Client: The target is bacterial small ribosomal subunit protein uS17: MSTENTTEAPERNYRKTRRGYVVSDKMDKTVVVEVEDRVKHALYGKVMRRTTKVKAHDENNSVGVGDLVSIMETRPLAATKRWRVVEILEKAK

The starting nanobody, numbered sequentially along its chain, is: QLQLVESGGGLVQAGGSMRLSCAASRNDGLNSMGWHRQAPGKQRELVAKIRGERIRYADSVKGRFTISRDNTKNTVYLQMNSLKVEDTAVYYCAANRLYTIDAYWGQGTQVTVSS

A model of the two together, with the target as the first chain:
Amino acid sequence: MSTENTTEAPERNYRKTRRGYVVSDKMDKTVVVEVEDRVKHALYGKVMRRTTKVKAHDENNSVGVGDLVSIMETRPLAATKRWRVVEILEKAK
Amino acid sequence: QLQLVESGGGLVQAGGSMRLSCAASRNDGLNSMGWHRQAPGKQRELVAKIRGERIRYADSVKGRFTISRDNTKNTVYLQMNSLKVEDTAVYYCAANRLYTIDAYWGQGTQVTVSS
């Protein structure tokens, strides 16, 4: 059934954001970010941690390995790149 | 307002060397500095970046180019050795402030490598 629509107007422009550490910056204008998600185990009800790696666009090559970044979902920029970096939350030491 | 002042470009023969410098007018909140280049008809690409003790080079320039900074961390240099015709481009200095993905850019300096 219709699942996500509400009467609230703010959801019309919603874009997902995530936070994670940059684990690779070898590609021009692209970084790999490791994002931790929490999932509830259906059988045991236990909260489990799952990490995934996503590619994020870094137009100015501003971000480096070890940075904690905020990324936002975008239209696909490449086959596997659907995120962009929007903010650096913590700098690597 | 932060300004980046580049110098050192020009004409050089293949196999030669050239040193670029980039001075930042202020040092408040600078995180990283580096060099990008754009050849005619191509997209701008990262050449070298220095952030703290970490240095990154494009594969095409490793072993030939060296990025360094002075003790004040307001000025960055790019030593370019064994220059090739394909290194011909406008070279841009870039700097990032802490906690932002935006970059400040210099006006660019032309480097032309003749055969």
């Amino acid at each position: 059934m219709s699942t996500e629509n509400t009467t609230e107007a703010p959801e019309r422009n919603y874009r997902k954001t995530r936070r994670g550490y940059v684990v690779s910056d070898k590609m021009d204008k692209t970084v790999v970010v490791e994002v931790e998600d929490r999932v509830k185990h259906a059988l045991y009800g236990k909260v489990m941690r799952r990490t995934t790696k996503v590619k994020a666009h870094d137009e100015n090559n501003s971000v480096g390995v070890g940075d904690l970044v905020s990324i936002m979902e975008t239209r696909p920029l490449a086959a596997t790149k659907r995120w962009r970096v929007v903010e650096i939350l913590e700098k690597a030491k | 307002q932060l300004q980046l002042v580049e110098s050192g470009g020009g004409l050089v023969q293949a196999g030669g060397s050239m040193r670029l410098s980039c001075a930042a007018s202020r040092n408040d909140g600078l995180n990283s500095m580096g060099w990008h280049r754009q050849a005619p008809g191509k997209q701008r690409e990262l050449v070298a970046k220095i952030r703290g003790e970490r240095i990154r080079y494009a594969d095409s320039v490793k072993g030939r180019f060296t990025i360094s900074r002075d003790n004040t961390k307001n000025t960055v240099y790019l030593q370019m050795n064994s220059l090739k015709v394909e290194d011909t481009a406008v070279y841009y200095c870039a700097a990032n402030r802490l906690y932002t993905i935006d970059a400040y850019w210099g006006q660019g300096t032309q480097v032309t490598v003749s055969s």

Consultant: All structures and outcomes here are computed predictions, with no assay behind them.

Client: What does A103->M do in the binder's CDR3 loop?

Consultant: A103 rests against target N60. The substitution is predicted to be neutral, so the starting design remains the baseline. Methionine touches the same residue. Binder K49 gains a hydrogen bond to the target's V63 backbone, while binder N96 loses contact with target S62 and binder I101 loses its bond to N60. These shifts may offset each other.

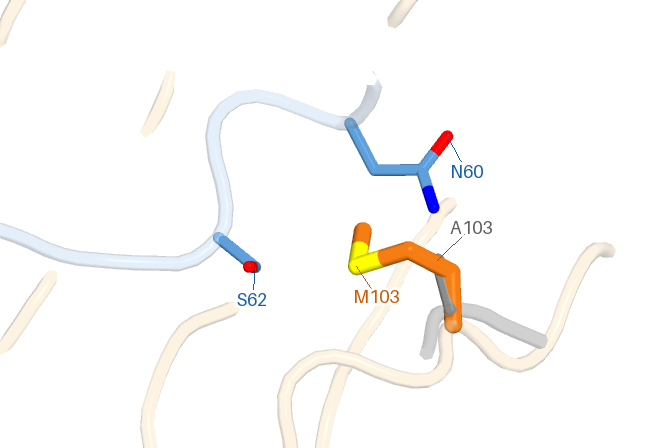
A103->M near target N60 and S62, with the old side chain gray, the new one orange and target residues blue. Throughout, dashed lines are the polar contacts of just the one model drawn; only those that persist from model to model count as bonds in the text.

Client: How about N31->D + R51->D?

Consultant: N31 in CDR1 grazes target K91, and R51 in CDR2 forms a salt bridge with target D67. Computed binding goes down, and the variant has no reliable placement. An aspartate at 51 could repel D67, though the pair doesn't separate the two effects.

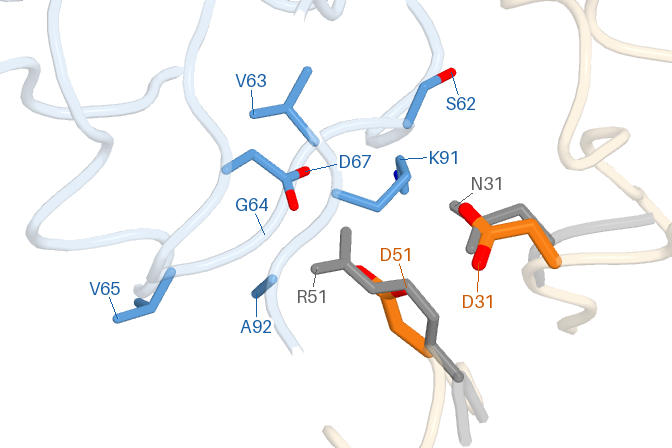
N31->D + R51->D laid onto the baseline pose, with target D67 and K91.

Client: And I101->W in CDR3?

Consultant: I101 lies against target V85 and V86, while its backbone hydrogen-bonds to target N60 and S62. Tryptophan is expected to reduce affinity. No dependable pose emerges, so I can only infer that its double ring is too bulky for this patch.

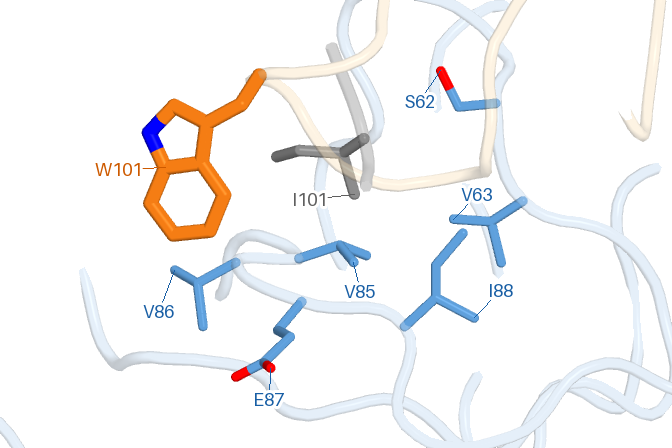
I101->W laid onto the baseline pose, beside target S62, V85 and V86.

Client: What happens with L98->D in the same loop?

Consultant: L98 leans on target K91. The predicted effect is positive, and this variant becomes the baseline. Aspartate keeps that contact and adds a salt bridge to K91, while binder Y99 gains a backbone-to-backbone hydrogen bond with target I88. Leucine can only offer lysine a nonpolar surface, so matching the charge is the likely advantage.

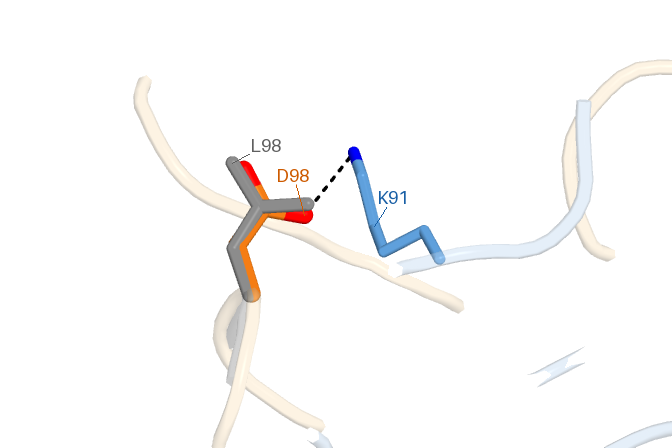
L98->D next to target K91.

Client: With D98 in place, what does Y99->W do?

Consultant: Besides that backbone bond, Y99 sits against target I88 and L89. This is a predicted loss. Tryptophan spreads across target I88, L89, E90 and K91, but the hydrogen bond disappears. The larger ring may seat the loop less well, even though it touches more of the target.

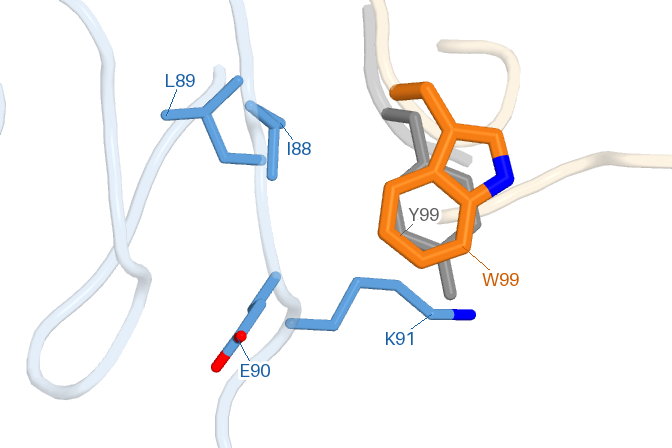
Y99->W alongside target I88, L89, E90 and K91.

Client: What about N96->D + Y99->F, both in CDR3?

Consultant: N96 touches and hydrogen-bonds to target S62, and Y99 holds target I88 and L89. Computed binding stays about level, so the baseline stands. D96 preserves both S62 interactions. F99 only skims target E87 and I88, without the backbone bond, and binder I101 loses a contact with E87. The contacts don't explain why this costs so little, but that bond appears dispensable in this combination.

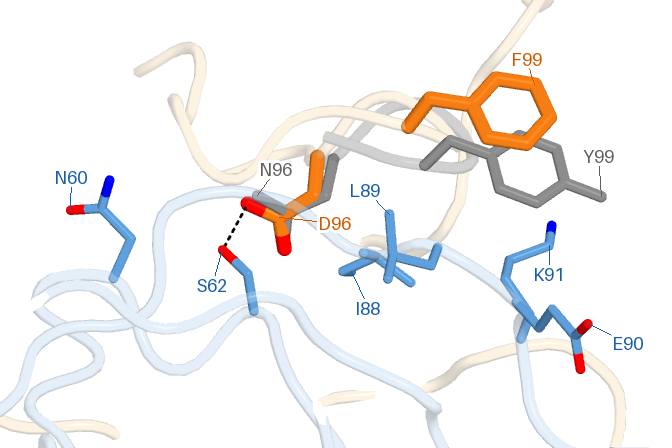
N96->D + Y99->F with target S62, I88 and L89.

Client: And Y99->E?

Consultant: This replaces the ring lying on target I88 and L89, and it is predicted to be deleterious. Glutamate makes only glancing contact with those residues and target K91, and the backbone bond goes, although binder I101 now reaches I88. A charged, flexible side chain probably suits these nonpolar neighbours less well than a six-membered aromatic ring.

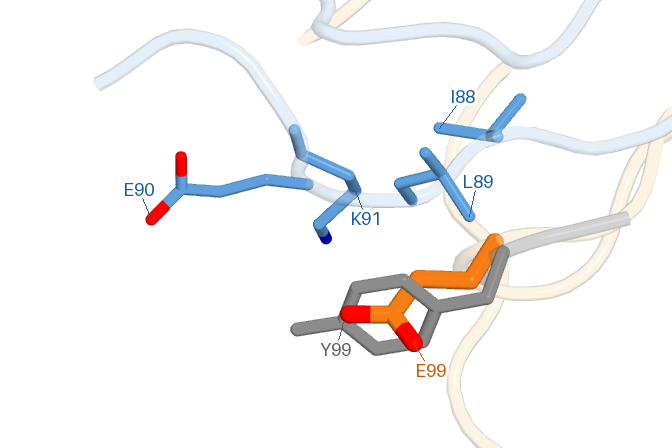
Y99->E near target I88, L89 and K91.

Client: How does R56->S fare in CDR2?

Consultant: R56 touches target D25 and hydrogen-bonds to the target backbone at D25 and M27. Predicted affinity is essentially unchanged, and the baseline keeps arginine. Serine hardly reaches D25, while binder R51 picks up a contact with target G64. Perhaps the lost bonds are worth little more than the bonds to water that replace them.

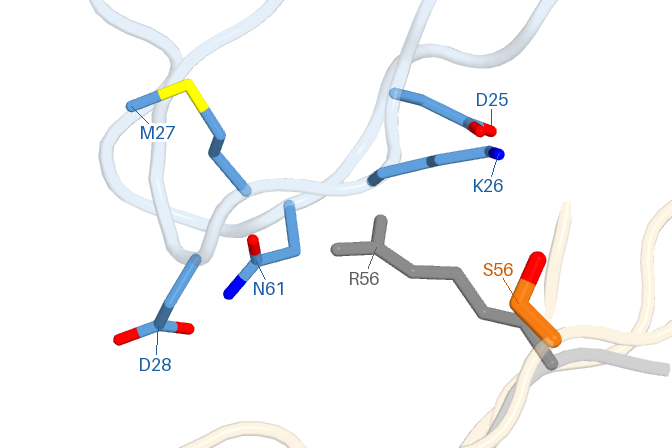
R56->S beside target D25, K26 and M27.

Client: What does A103->S do?

Consultant: Alanine's partner here is target N60. The predicted effect is neutral, so serine isn't carried forward. It keeps the N60 contact, as methionine does, suggesting that this position tolerates some variety in size and polarity.

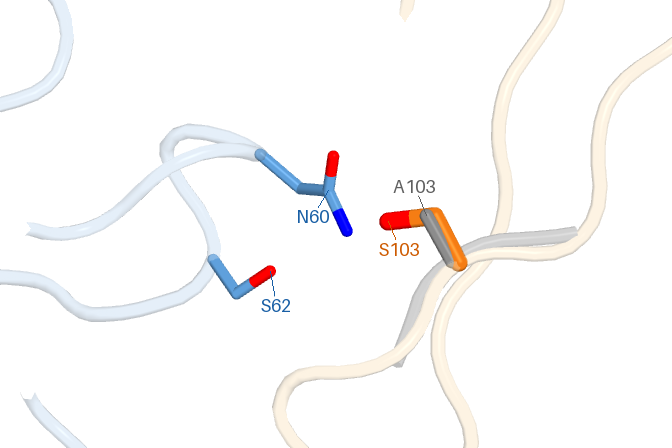
A103->S with target N60 and S62.

Client: How about K49->V + Y99->H?

Consultant: K49 in CDR2 hydrogen-bonds to the backbone of target N61, and Y99 lies along target I88 and L89. Together the substitutions are expected to reduce affinity. Valine finds no lasting partner. Histidine keeps the backbone pairing with I88 and hydrogen-bonds to the I88 and L89 backbones, but lacks tyrosine's packing. Losing either the lysine's reach or that packing could be responsible.

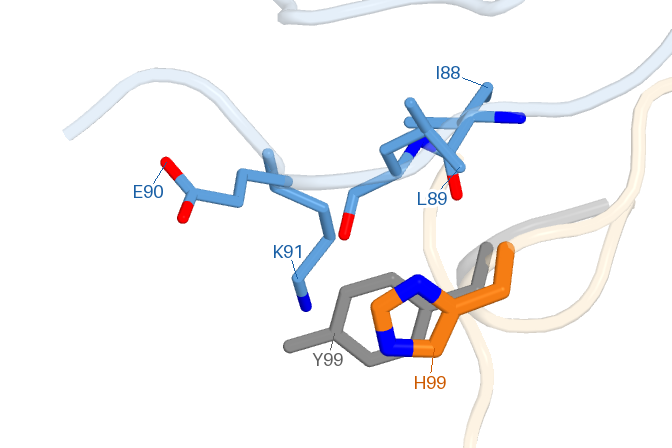
Y99->H beside target I88 and L89.

Client: And R54->G + Y99->A?

Consultant: R54 in CDR2 only brushes target V65, whereas Y99 has its close contacts with target I88 and L89. Computed binding goes down sharply, leaving no trustworthy model of the complex. Removing the aromatic ring is a plausible cause, but glycine could also loosen CDR2.

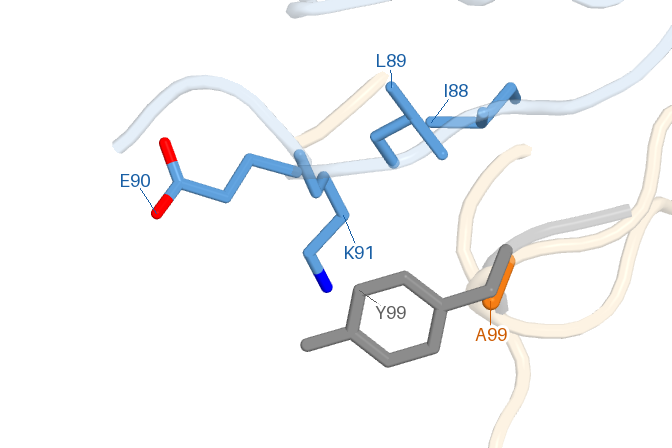
Y99->A near target I88, L89 and K91.

Client: What comes of N31->D + D102->N?

Consultant: In the baseline, N31 lightly touches target S62, I88 and K91, and D102 in CDR3 grazes target N60. The pair is predicted to be beneficial, and both join D98 in the baseline. D31 forms a salt bridge with K91, while N102 stays marginal and binder D98 loses its packing against K91 but keeps its salt bridge. Another acid beside that lysine is the likeliest explanation, though neither substitution is isolated. It also points to R51->D as the trouble in the earlier pair containing D31.

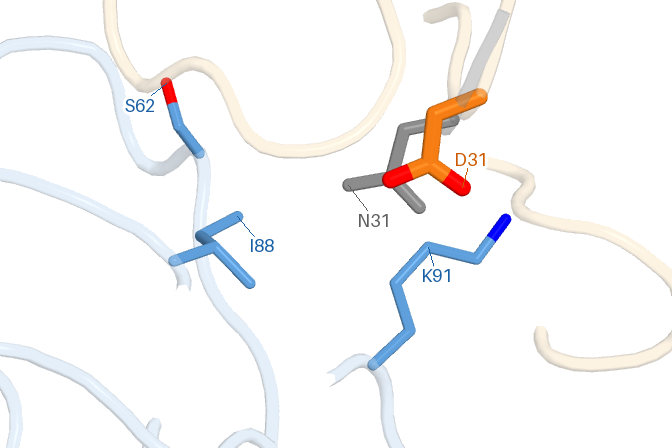
N31->D with target S62, I88 and K91.

Client: From there, what about T100->W + I101->Y?

Consultant: T100 in CDR3 skims target S62 and I88. I101 sits on target V85, V86 and E87, with its backbone bonded to target N60 and S62. The predicted loss is large, and the binder can't be placed with confidence. Adjacent big rings may crowd the loop, in line with I101->W, but their separate shares are unknown.

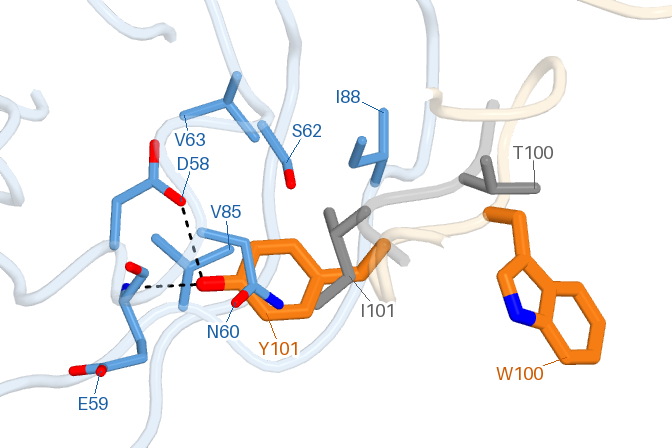
T100->W + I101->Y among target N60, S62, V85 and I88.

Client: What does R51->N do?

Consultant: R51 supplies the salt bridge to target D67. The predicted effect is strongly negative. Asparagine loses that bridge and merely brushes target K91. CDR3 suffers too: D98 loses its salt bridge to K91, and Y99 its backbone bond to target I88. The long, positive arginine therefore seems to help position the binder beyond its own contact.

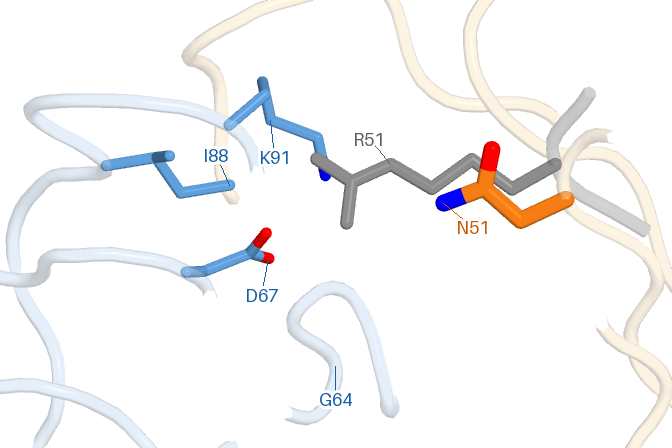
R51->N with target G64, D67, I88 and K91.

Client: And I101->F?

Consultant: Isoleucine covers the target strand at V85, V86 and E87. Phenylalanine is expected to reduce affinity greatly, with no reliable pose to inspect. Both side chains are hydrophobic, so shape is the likely issue: this site seems to accept a compact, branched group better than a broad, flat ring.

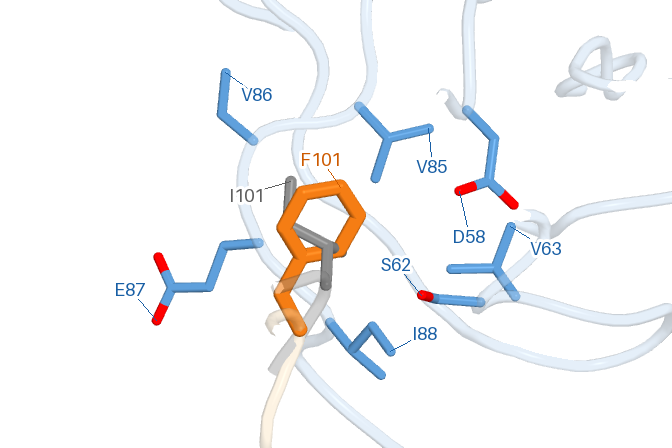
I101->F beside target V85, V86, E87 and I88.

Client: How does R51->Q + R56->G fare?

Consultant: R51 pairs with target D67, and R56 bonds to the target backbone at D25 and M27. This variant is predicted to be severely deleterious, and its placement is uncertain. Glutamine lacks the charge for a salt bridge. Given the single substitutions at these positions, I suspect mainly the loss of R51, although glycine at 56 may contribute.

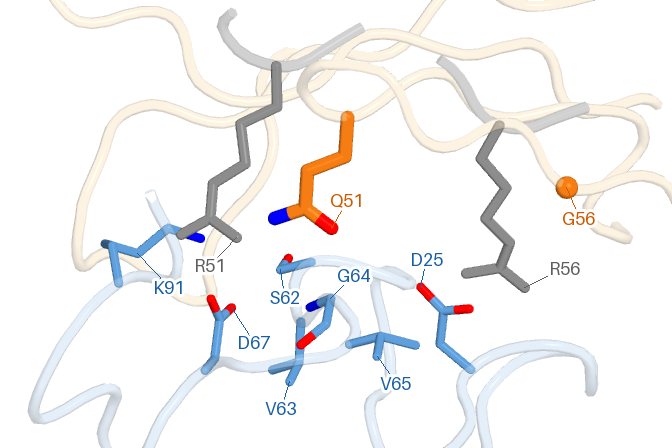
R51->Q + R56->G near target D25 and D67.

Client: What about S32->M in CDR1?

Consultant: S32 has no consistent contact with the target. Computed binding goes up, and methionine enters the baseline. It reaches target S62, plausibly filling space that serine leaves empty. Binder K49 gains a salt bridge to target D25 and trades its hydrogen bond to target N61 for packing. Binder R56 now leans on target K26, while binder N96 loses its hydrogen bond to S62. These rearrangements may account for part of the predicted gain.

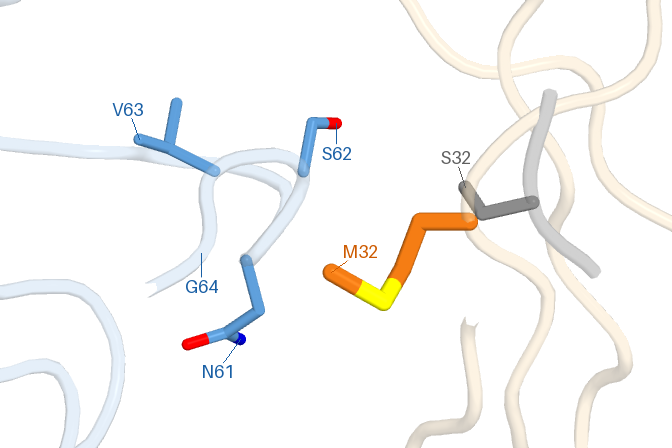
S32->M with target N61, S62, V63 and G64.

Client: Which design ranks highest overall?

Consultant: The one carrying N31->D + S32->M + L98->D + D102->N, a large predicted gain over the start with a confidently modelled interface: QLQLVESGGGLVQAGGSMRLSCAASRNDGLDMMGWHRQAPGKQRELVAKIRGERIRYADSVKGRFTISRDNTKNTVYLQMNSLKVEDTAVYYCAANRDYTINAYWGQGTQVTVSS

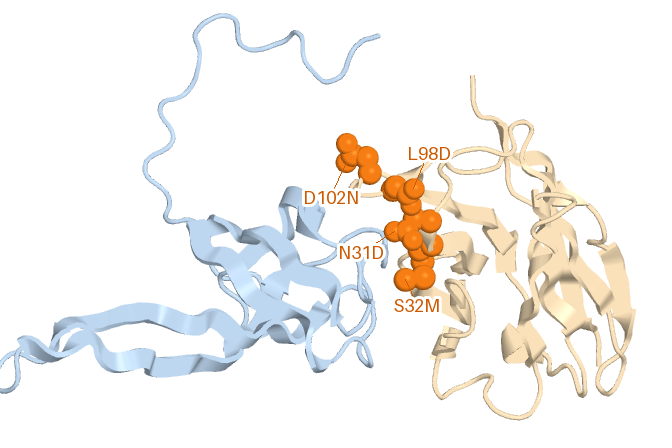
The whole final complex, with the target pale blue, the binder pale orange and side chains that differ from the start as orange spheres.

Client: So what does this target want from a binder?

Consultant: The predictions favor matched charges: arginine at binder position 51 facing target D67, and aspartates at binder positions 98 and probably 31 facing target K91. Along the target's V85 to L89 stretch, they favor a compact, branched isoleucine at binder position 101 and tyrosine at 99, with phenylalanine tolerated there alongside N96->D. Methionine at binder position 32 adds packing against target S62. The binder has more freedom at 56, which accepts serine, and at 103, which accepts serine or methionine.

They argue against aromatic rings at binder position 101, neutral or acidic replacements for R51, and tryptophan or glutamate at 99. Histidine and alanine at 99 are also suspect, though each appears only in a pair.